Nanobody variants against a HEAT repeat protein

The target is a HEAT repeat domain-containing protein from Actinomycetes.

Target sequence: MALGELGRSPDYRDRADAGHGLAGFAELQTAVGPLLGLVLDPDDTFVTRRTAEALLRRKDRVGLTVVASALAVAESHHSAWIHTAIVDVFSVFSDDRDHAIQLCEEMSRGADDRVALGARQLQEILAEIDPVLHPA

Starting nanobody, numbered sequentially along the chain: QVQLVESGGGMVQPGGSLRLSCAASGFTGEIIGSSWVRRAPGKGPEWVSDIYEKGGSTFYADSVKGRFTISRDNAKNTLYLQMNSLKPEDTALYYCVKRFKDGNRTDNSWGQGTQVTVSS

The two are predicted to dock like this:
């Protein structure tokens, strides 16, 4: 796919654009490997941040699963920017944060050990967020 | 203690422009971002715009996209909202919100709000 080719560009801006675009197709199995590679981009954490943000802004299980899989194996520089993306996306609406926590709880009990580990890490970060807007 | 003071509200005709400012002081901890939230008469709070501290990415509610611009001046510790092509439905009390992290937890500080009224 053309986004897959863009994700291998030597230009980090192209790879970040690819991460943003591929996140919309995260339910496709063929997108998961490229997305994991972009969240864990070896050369530039801007790619990490933008790809993780786009996956998280889906506000669904599919995006959270990819981010959890990445977080479970991330080294400190990647995990710091993934953490930043989580706080950025989930700091405004309490419903979004609470729904993500619920999804992470379900994922932590799933059969995929890598996803379960990352989901627990995600849940810990989300639990520390005090969102700006709470429903009445 | 964090203090936020909004200014720049007022009355304007439809199609007009206003620029809101939010001066901030007294921060402890790491600032993670800033938001504008508005409350129209008889309605609950509505998110308007957000800007991340790191990288400065900006986001807008669909109802204001293309008309409003969030920005900040870090030297003055001031947040701005440029509002163009104002409509009567933009009439609201506009709040500045600073989002920050103290230790592992996040927290939010709100200003008092500044009134924007759009009417012919």
């Amino acid at each position: 796919m053309a986004l897959g080719e863009l994700g291998r560009s030597p230009d980090y801006r192209d790879r970040a654009d690819a991460g943003h675009g591929l996140a919309g197709f995260a339910e496709l199995q063929t997108a998961v490997g490229p997305l994991l590679g972009l969240v864990l981009d070896p050369d530039d954490t801007f790619v990490t941040r933008r790809t993780a943000e786009a996956l998280l802004r889906r506000k669904d299980r599919v995006g959270l699963t990819v981010v959890a899989s990445a977080l479970a194996v991330a080294e400190s520089h990647h995990s710091a920017w993934i953490h930043t993306a989580i706080v950025d996306v989930f700091s405004v609406f309490s419903d979004d944060r609470d729904h993500a926590i619920q999804l992470c709880e379900e994922m932590s009990r799933g059969a995929d050990d890598r996803v379960a580990l990352g989901a627990r890490q995600l849940q810990e970060i989300l639990a520390e967020i005090d969102p700006v807007l709470h429903p009445a | 203690q964090v203090q936020l003071v909004e200014s720049g509200g007022g009355m304007v005709q439809p199609g007009g422009s206003l620029r809101l400012s939010c001066a901030a002081s007294g921060f402890t901890g790491e600032i993670i971002g800033s938001s504008w939230v508005r409350r129209a008469p008889g309605k609950g709070p509505e998110w308007v715009s957000d800007i991340y501290e790191k990288g400065g990415s900006t986001f807008y509610a669909d109802s204001v996209k293309g008309r409003f611009t969030i920005s900040r001046d870090n030297a003055k510790n001031t947040l701005y909202l440029q509002m163009n092509s104002l409509k009567p439905e933009d009439t609201a009390l506009y709040y500045c919100v600073k989002r920050f992290k103290d230790g592992n937890r996040t927290d939010n500080s709100w200003g008092q709000g500044t009134q924007v009224t759009v009417s012919s």

Every structure and binding outcome here comes from computation, not from experiment.

Q: What does p.Arg99Leu, in the nanobody's CDR3, do to the starting design?

A: Predicted binding is reduced, so the starting design remains the baseline. Arg99 lies against target Ser91 and Val132, whereas the leucine variant cannot be placed reliably. Leucine may lack the reach or the polar tip that this site needs.

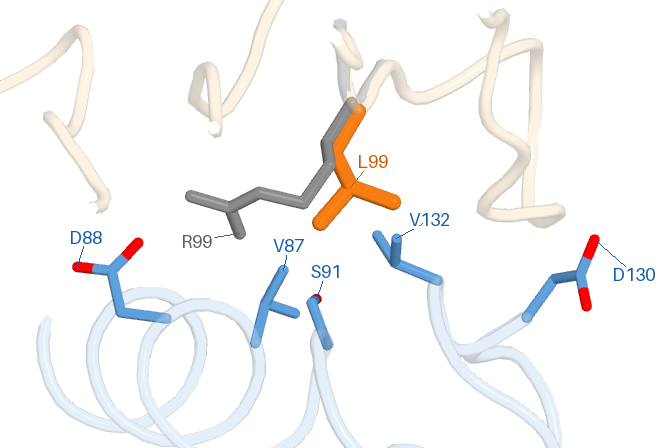
The p.Arg99Leu mutation is overlaid on the earlier pose near target Asp88, Ser91 and Val132, with the old side chain gray, the new one orange and target residues blue. Only one of the repeated predictions is pictured each time, with dashes for its possible hydrogen bonds; the text goes by what most predictions agree on, which may be fewer bonds.

Q: How does p.Asp50Ser, in CDR2, fare?

A: The calculation disfavors it. Asp50 only grazes target Val92, yet with serine the model finds no dependable binding mode. So slight a contact does not explain the loss.

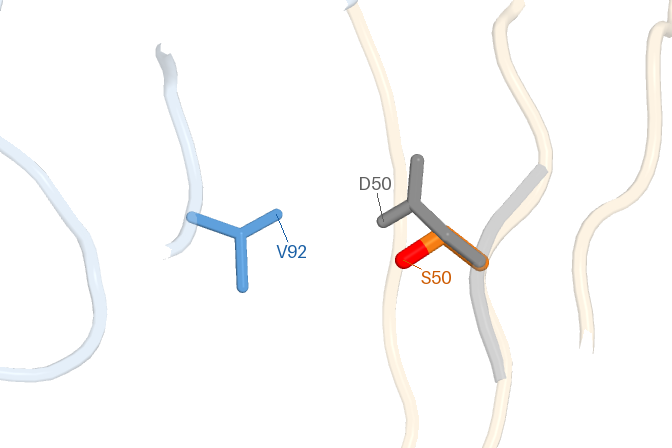
The p.Asp50Ser mutation is overlaid on the earlier pose beside target Val92.

Q: What follows from p.Asn104Arg, in CDR3?

A: Predicted binding is improved, and this variant becomes the baseline. Asn104 hardly reaches target Glu128, while the longer, positive arginine rests against it and forms a salt bridge, the likely source of the gain. Elsewhere, binder Arg105 gains a hydrogen bond to the backbone of target Ala127. Binder Tyr52 loses its hydrogen bond to target Glu53, and binder Trp110 loses contact with target Leu133.

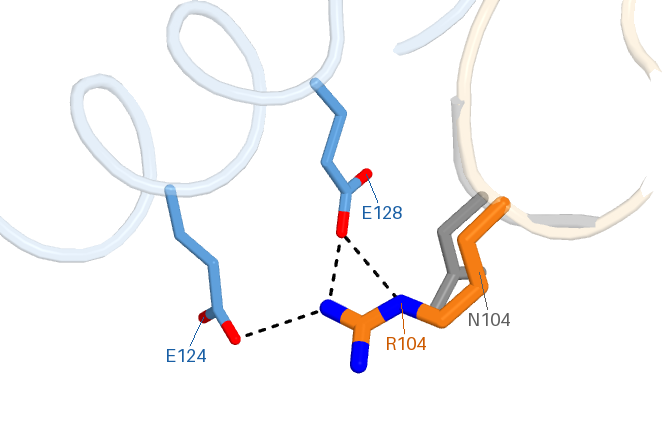
The p.Asn104Arg mutation appears with target Glu124 and Glu128.

Q: With Arg104 in place, what is the effect of p.Gly55Thr, in CDR2?

A: By the model, the variant is far less likely to bind. Gly55 just brushes target Arg49, and no convincing complex emerges with threonine. A branched side chain may crowd this spot or resist a backbone shape that glycine allows.

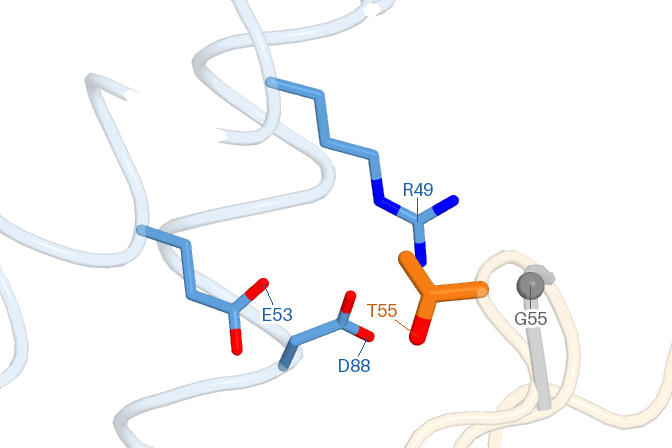
The p.Gly55Thr mutation is overlaid on the earlier pose near target Arg49, Glu53 and Asp88.

Q: What about p.Phe59Glu + p.Thr106Leu, in CDR2 and CDR3?

A: The pair is far inferior by the score, and its placement is uncertain. In the baseline, Phe59 leans on target Arg57, while Thr106 touches target Ile129 and hydrogen-bonds to the target backbone at Glu128 and Asp130. Losing either the aromatic face or the small polar side chain could be responsible, but this step cannot separate them.

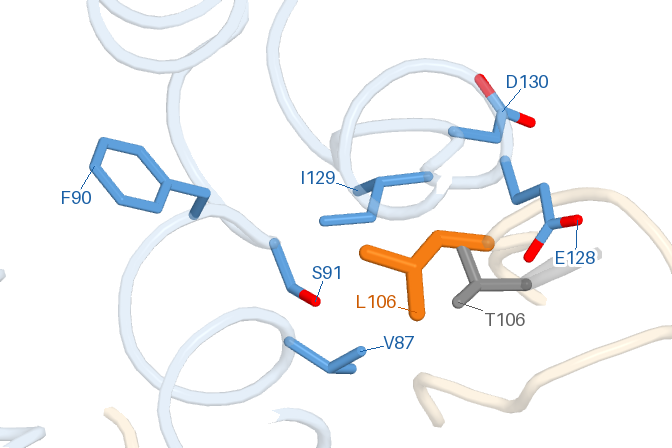
The p.Thr106Leu mutation is overlaid on the earlier pose near target Glu128, Ile129 and Asp130.

Q: How does p.Lys101Phe, in CDR3, compare with the baseline?

A: It is strongly disfavored by the calculation. Lys101 makes only a glancing contact with target His83, and the phenylalanine variant has no trustworthy placement. The contacts leave the cost of trading this charge for a ring unexplained.

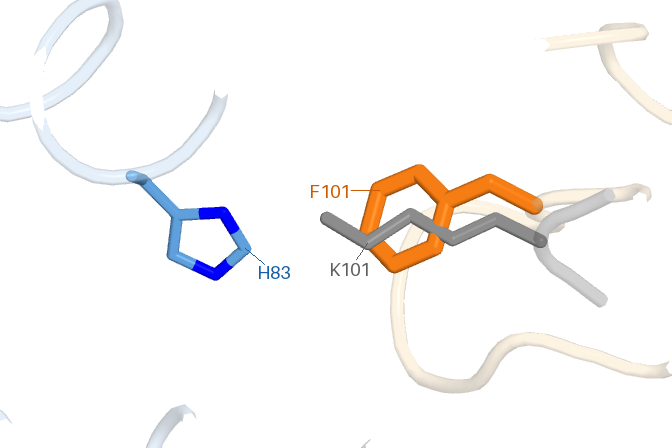
The p.Lys101Phe mutation is overlaid on the earlier pose beside target His83.

Q: What happens with p.Tyr52Trp + p.Val97Gln, in CDR2 and CDR3?

A: This step is predicted to destabilize the complex greatly, leaving no clear binding mode. Tyr52 hydrogen-bonds to target Arg57 and the backbone of target Asp88, and Val97 makes a nonpolar contact with target Val132. Tryptophan adds bulk and lacks the hydroxyl, while glutamine brings a polar group to a greasy contact, so either could do harm.

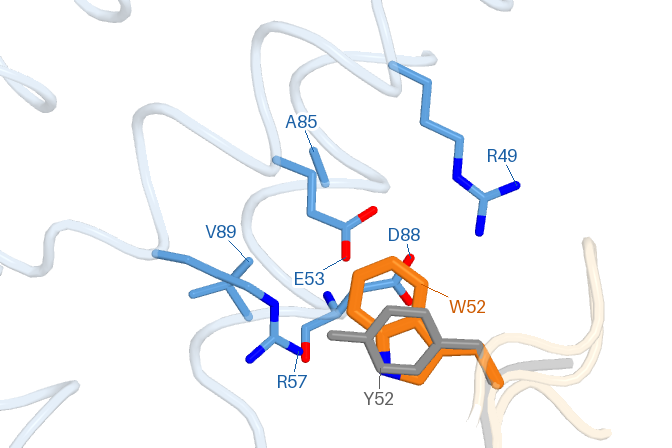
The p.Tyr52Trp mutation is overlaid on the earlier pose near target Glu53, Arg57 and Asp88.

Q: What does p.Arg104Lys do in CDR3?

A: Predicted binding is essentially unchanged, and the baseline keeps Arg104. Lysine preserves both the close contact and the salt bridge with target Glu128, suggesting that either long, positive side chain serves.

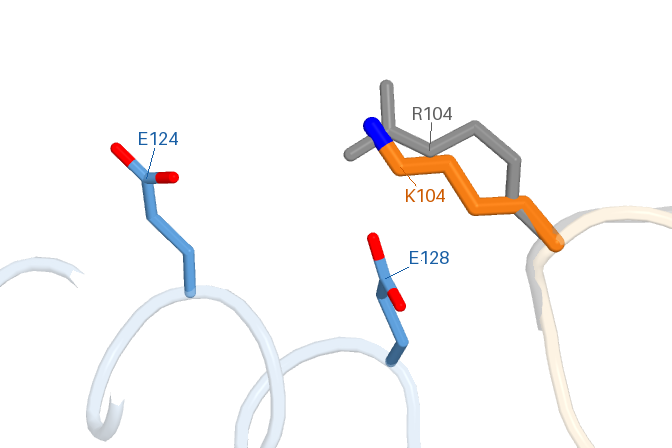
The p.Arg104Lys mutation appears with target Glu124 and Glu128.

Q: How does the model judge p.Thr106Lys, also in CDR3?

A: Predicted binding is sharply reduced, and the variant cannot be positioned with confidence. Thr106 runs close along target residues 128 to 130, with a hydrogen bond between the two main chains. That spacing may suit a short hydroxyl-bearing residue better than lysine or the leucine tried earlier.

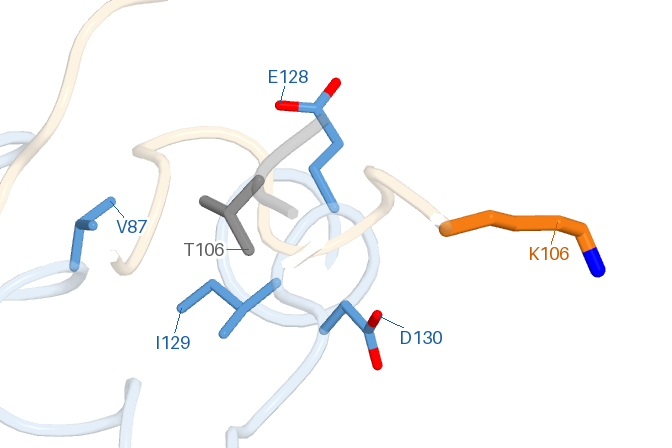
The p.Thr106Lys mutation is overlaid on the earlier pose near target Val87, Glu128, Ile129 and Asp130.

Q: What comes of p.Ser35Asp + p.Asp50Asn, in CDR1 and CDR2?

A: The score ranks this pair far inferior to the baseline. Ser35 and Asp50 only skim target Val132 and Val92, respectively, and the variant's arrangement is unreliable. Moving a negative charge may disturb the nanobody's own surface, but the contacts do not settle the cause.

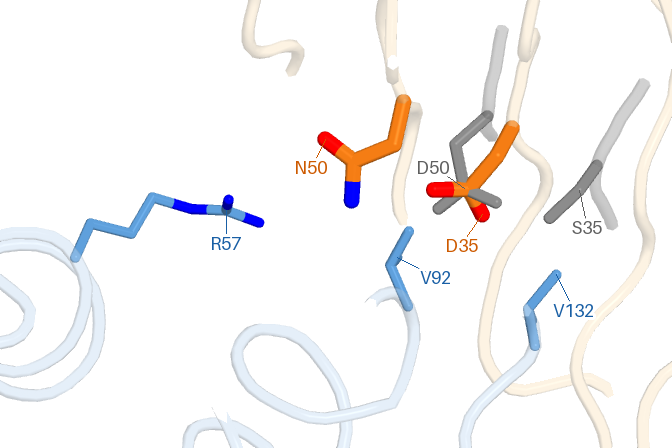
The p.Ser35Asp + p.Asp50Asn mutations appear with target Arg57, Val92 and Val132.

Q: Where does p.Lys54Tyr, in CDR2, rank?

A: It is favored by the calculation and joins Arg104 in the baseline. Like lysine, tyrosine lies against target Trp81 and makes a backbone hydrogen bond to target Arg49. Its ring plausibly suits the tryptophan better, and it removes a positive charge near the arginine. Binder Arg99 also gains contact with target Val92, while binder Arg105 loses its bond to target Ala127.

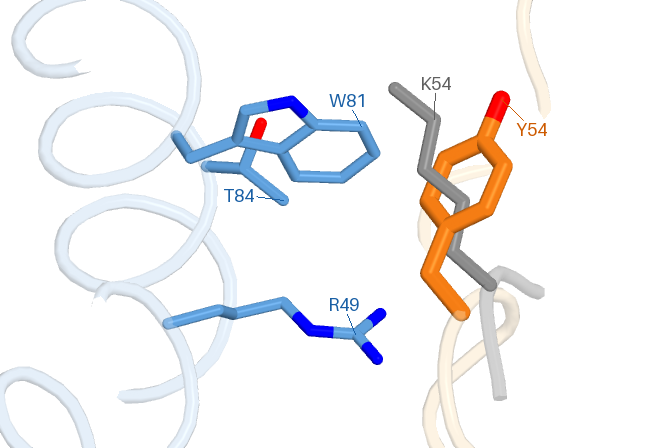
The p.Lys54Tyr mutation appears with target Arg49, Trp81 and Thr84.

Q: On that baseline, what is the effect of p.Ile32Phe + p.Lys101Phe, in CDR1 and CDR3?

A: Predicted binding is greatly improved, and both mutations are carried forward. Phe32 keeps isoleucine's contact with target Val87 and extends to target Ser91. Phe101 also settles against Val87, where lysine only grazed target His83. Binder Arg99 gains hydrogen bonds to target Ser91 and the Asp88 backbone, and binder Thr106 now meets Val87, although binder Val37 loses touch with target Leu133.

The rings may together enclose Val87 in a hydrophobic cluster. Since p.Lys101Phe alone is strongly disfavored on the earlier baseline, its effect seems to depend on Phe32, Tyr54 or both. No variant isolates p.Ile32Phe, so the credit belongs to the pair.

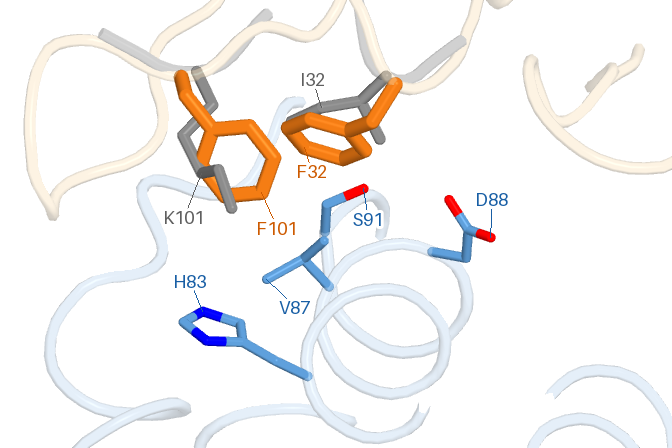
The p.Ile32Phe + p.Lys101Phe mutations appear with target His83, Val87, Asp88 and Ser91.

Q: How does p.Tyr52Asn + p.Arg99Leu, in CDR2 and CDR3, fare?

A: The model makes it much less likely to bind and yields no credible complex. Both original residues hydrogen-bond to the backbone of target Asp88, with Tyr52 also bonding to target Arg57 and Arg99 to target Ser91. The shorter replacements probably cannot sustain this network, though their shares of the loss are unknown.

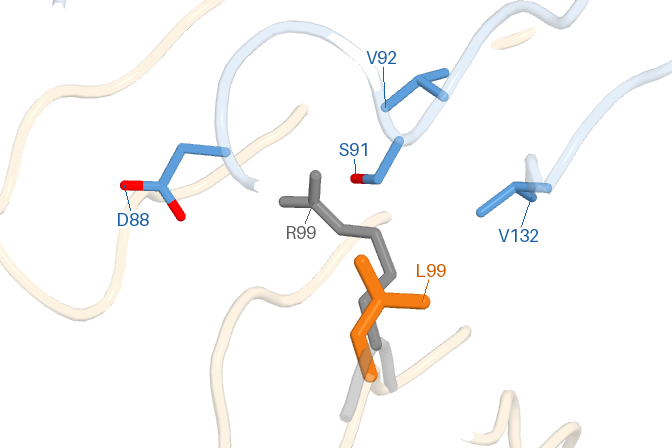
The p.Arg99Leu mutation is overlaid on the earlier pose near target Asp88, Ser91, Val92 and Val132.

Q: What about p.Tyr52Arg + p.Phe59Tyr, both in CDR2?

A: The calculation heavily disfavors them. Arg52 forms salt bridges with target Glu53 and Asp88, but gives up tyrosine's hydrogen bonds and sits close to the positive target residues Arg49 and Arg57. Tyr59 bonds to Glu53 instead of resting on Arg57. Binder Ser57 loses its hydrogen bond to target Glu53, as does binder Arg99 to the target's Asp88 backbone. Repulsion and lost contacts may outweigh the new salt bridges.

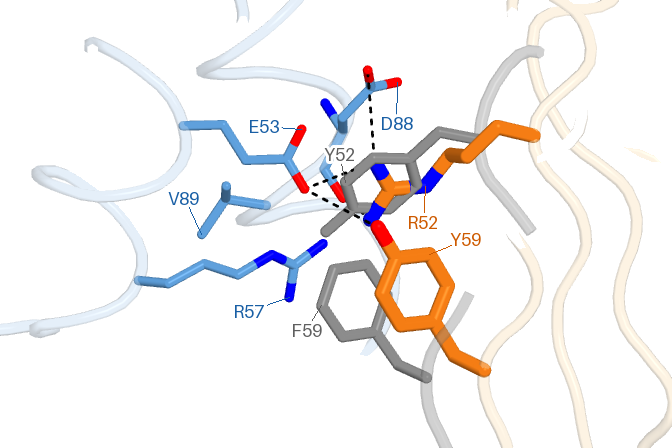
The p.Tyr52Arg + p.Phe59Tyr mutations appear with target Glu53, Arg57 and Asp88.

Q: What does p.Tyr52Gly do by itself?

A: It is predicted to destabilize the complex severely, and the binding mode becomes uncertain. Glycine removes the ring that lies against target Glu53 and Asp88, along with the hydrogen-bonding hydroxyl. This single mutation supports reading Tyr52 as an anchor, although added loop flexibility could contribute.

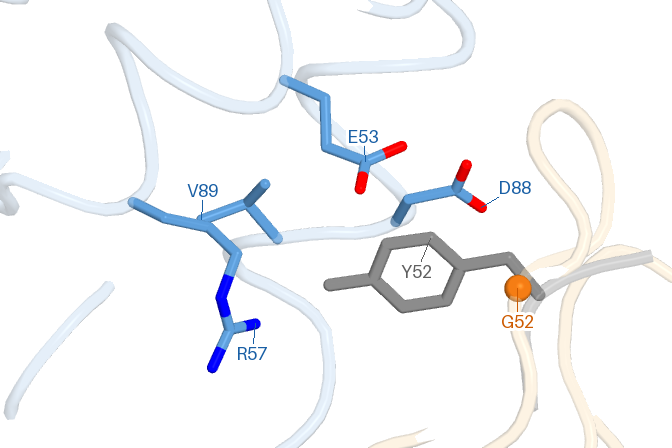
The p.Tyr52Gly mutation is overlaid on the earlier pose near target Glu53, Arg57 and Asp88.

Q: What follows from p.Asp50Met, in CDR2?

A: The variant is far inferior by the score. The nanobody is modelled in a different pose, with Met50 against target Gly21 and Leu22, whereas Asp50 sits near target Val92. Every variant replacing Asp50 fares worse, so it may help shape the binding surface despite making little contact.

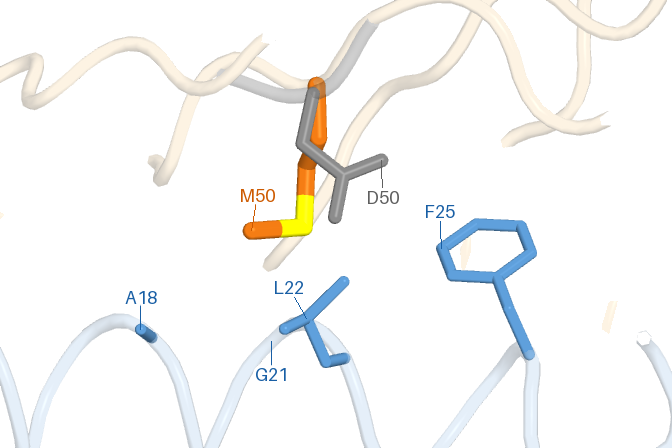
The p.Asp50Met mutation appears near target Ala18, Gly21, Leu22 and Phe25, with the earlier binder overlaid on the variant's pose.

Q: How does p.Asp107Gly, in CDR3, compare?

A: Predicted binding stays about the same, and the baseline keeps Asp107. The aspartate sits near the like charge of target Asp130, which glycine scarcely contacts. Perhaps the repulsion is weak, or its relief is offset by a looser loop.

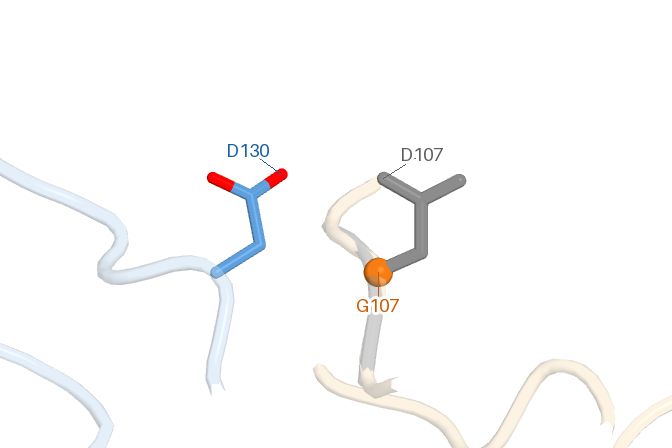
The p.Asp107Gly mutation appears with target Asp130.

The best design of the series carries p.Ile32Phe + p.Lys54Tyr + p.Lys101Phe + p.Asn104Arg. It is far superior to the start by the score, and its interface is predicted with confidence.

Final sequence: QVQLVESGGGMVQPGGSLRLSCAASGFTGEIFGSSWVRRAPGKGPEWVSDIYEYGGSTFYADSVKGRFTISRDNAKNTLYLQMNSLKPEDTALYYCVKRFFDGRRTDNSWGQGTQVTVSS

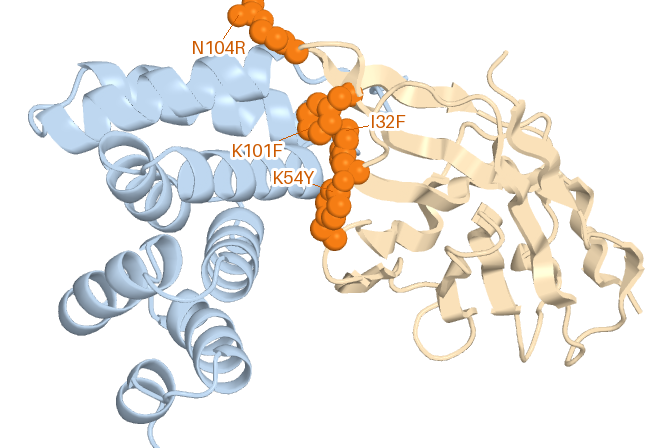
The whole final complex shows the target in pale blue and the binder in pale orange, with side chains that differ from the start as orange spheres.

The predictions favor aromatic residues against this target's helices: binder Phe32 and Phe101 together around target Val87, binder Tyr54 against target Trp81, and binder Tyr52 among the mixed charges of target Glu53, Arg57 and Asp88. They also favor arginine or lysine at binder position 104 facing target Glu128, binder Arg99 reaching target Asp88 and Ser91, and a compact binder Thr106 along the target backbone. The best model retains nonpolar contacts from binder Pro45, Trp47, Val97 and Trp110 to the target loops bearing Val92, Phe93, Val132 and Leu133, as well as hydrogen bonds from binder Asn108 to the target backbone, though no step tests these alone.

On the binder, the calculations argue against replacing Asp50 or Tyr52, putting threonine at 55 or leucine at 99, lengthening Thr106, and introducing Phe101 without the accompanying aromatic residues.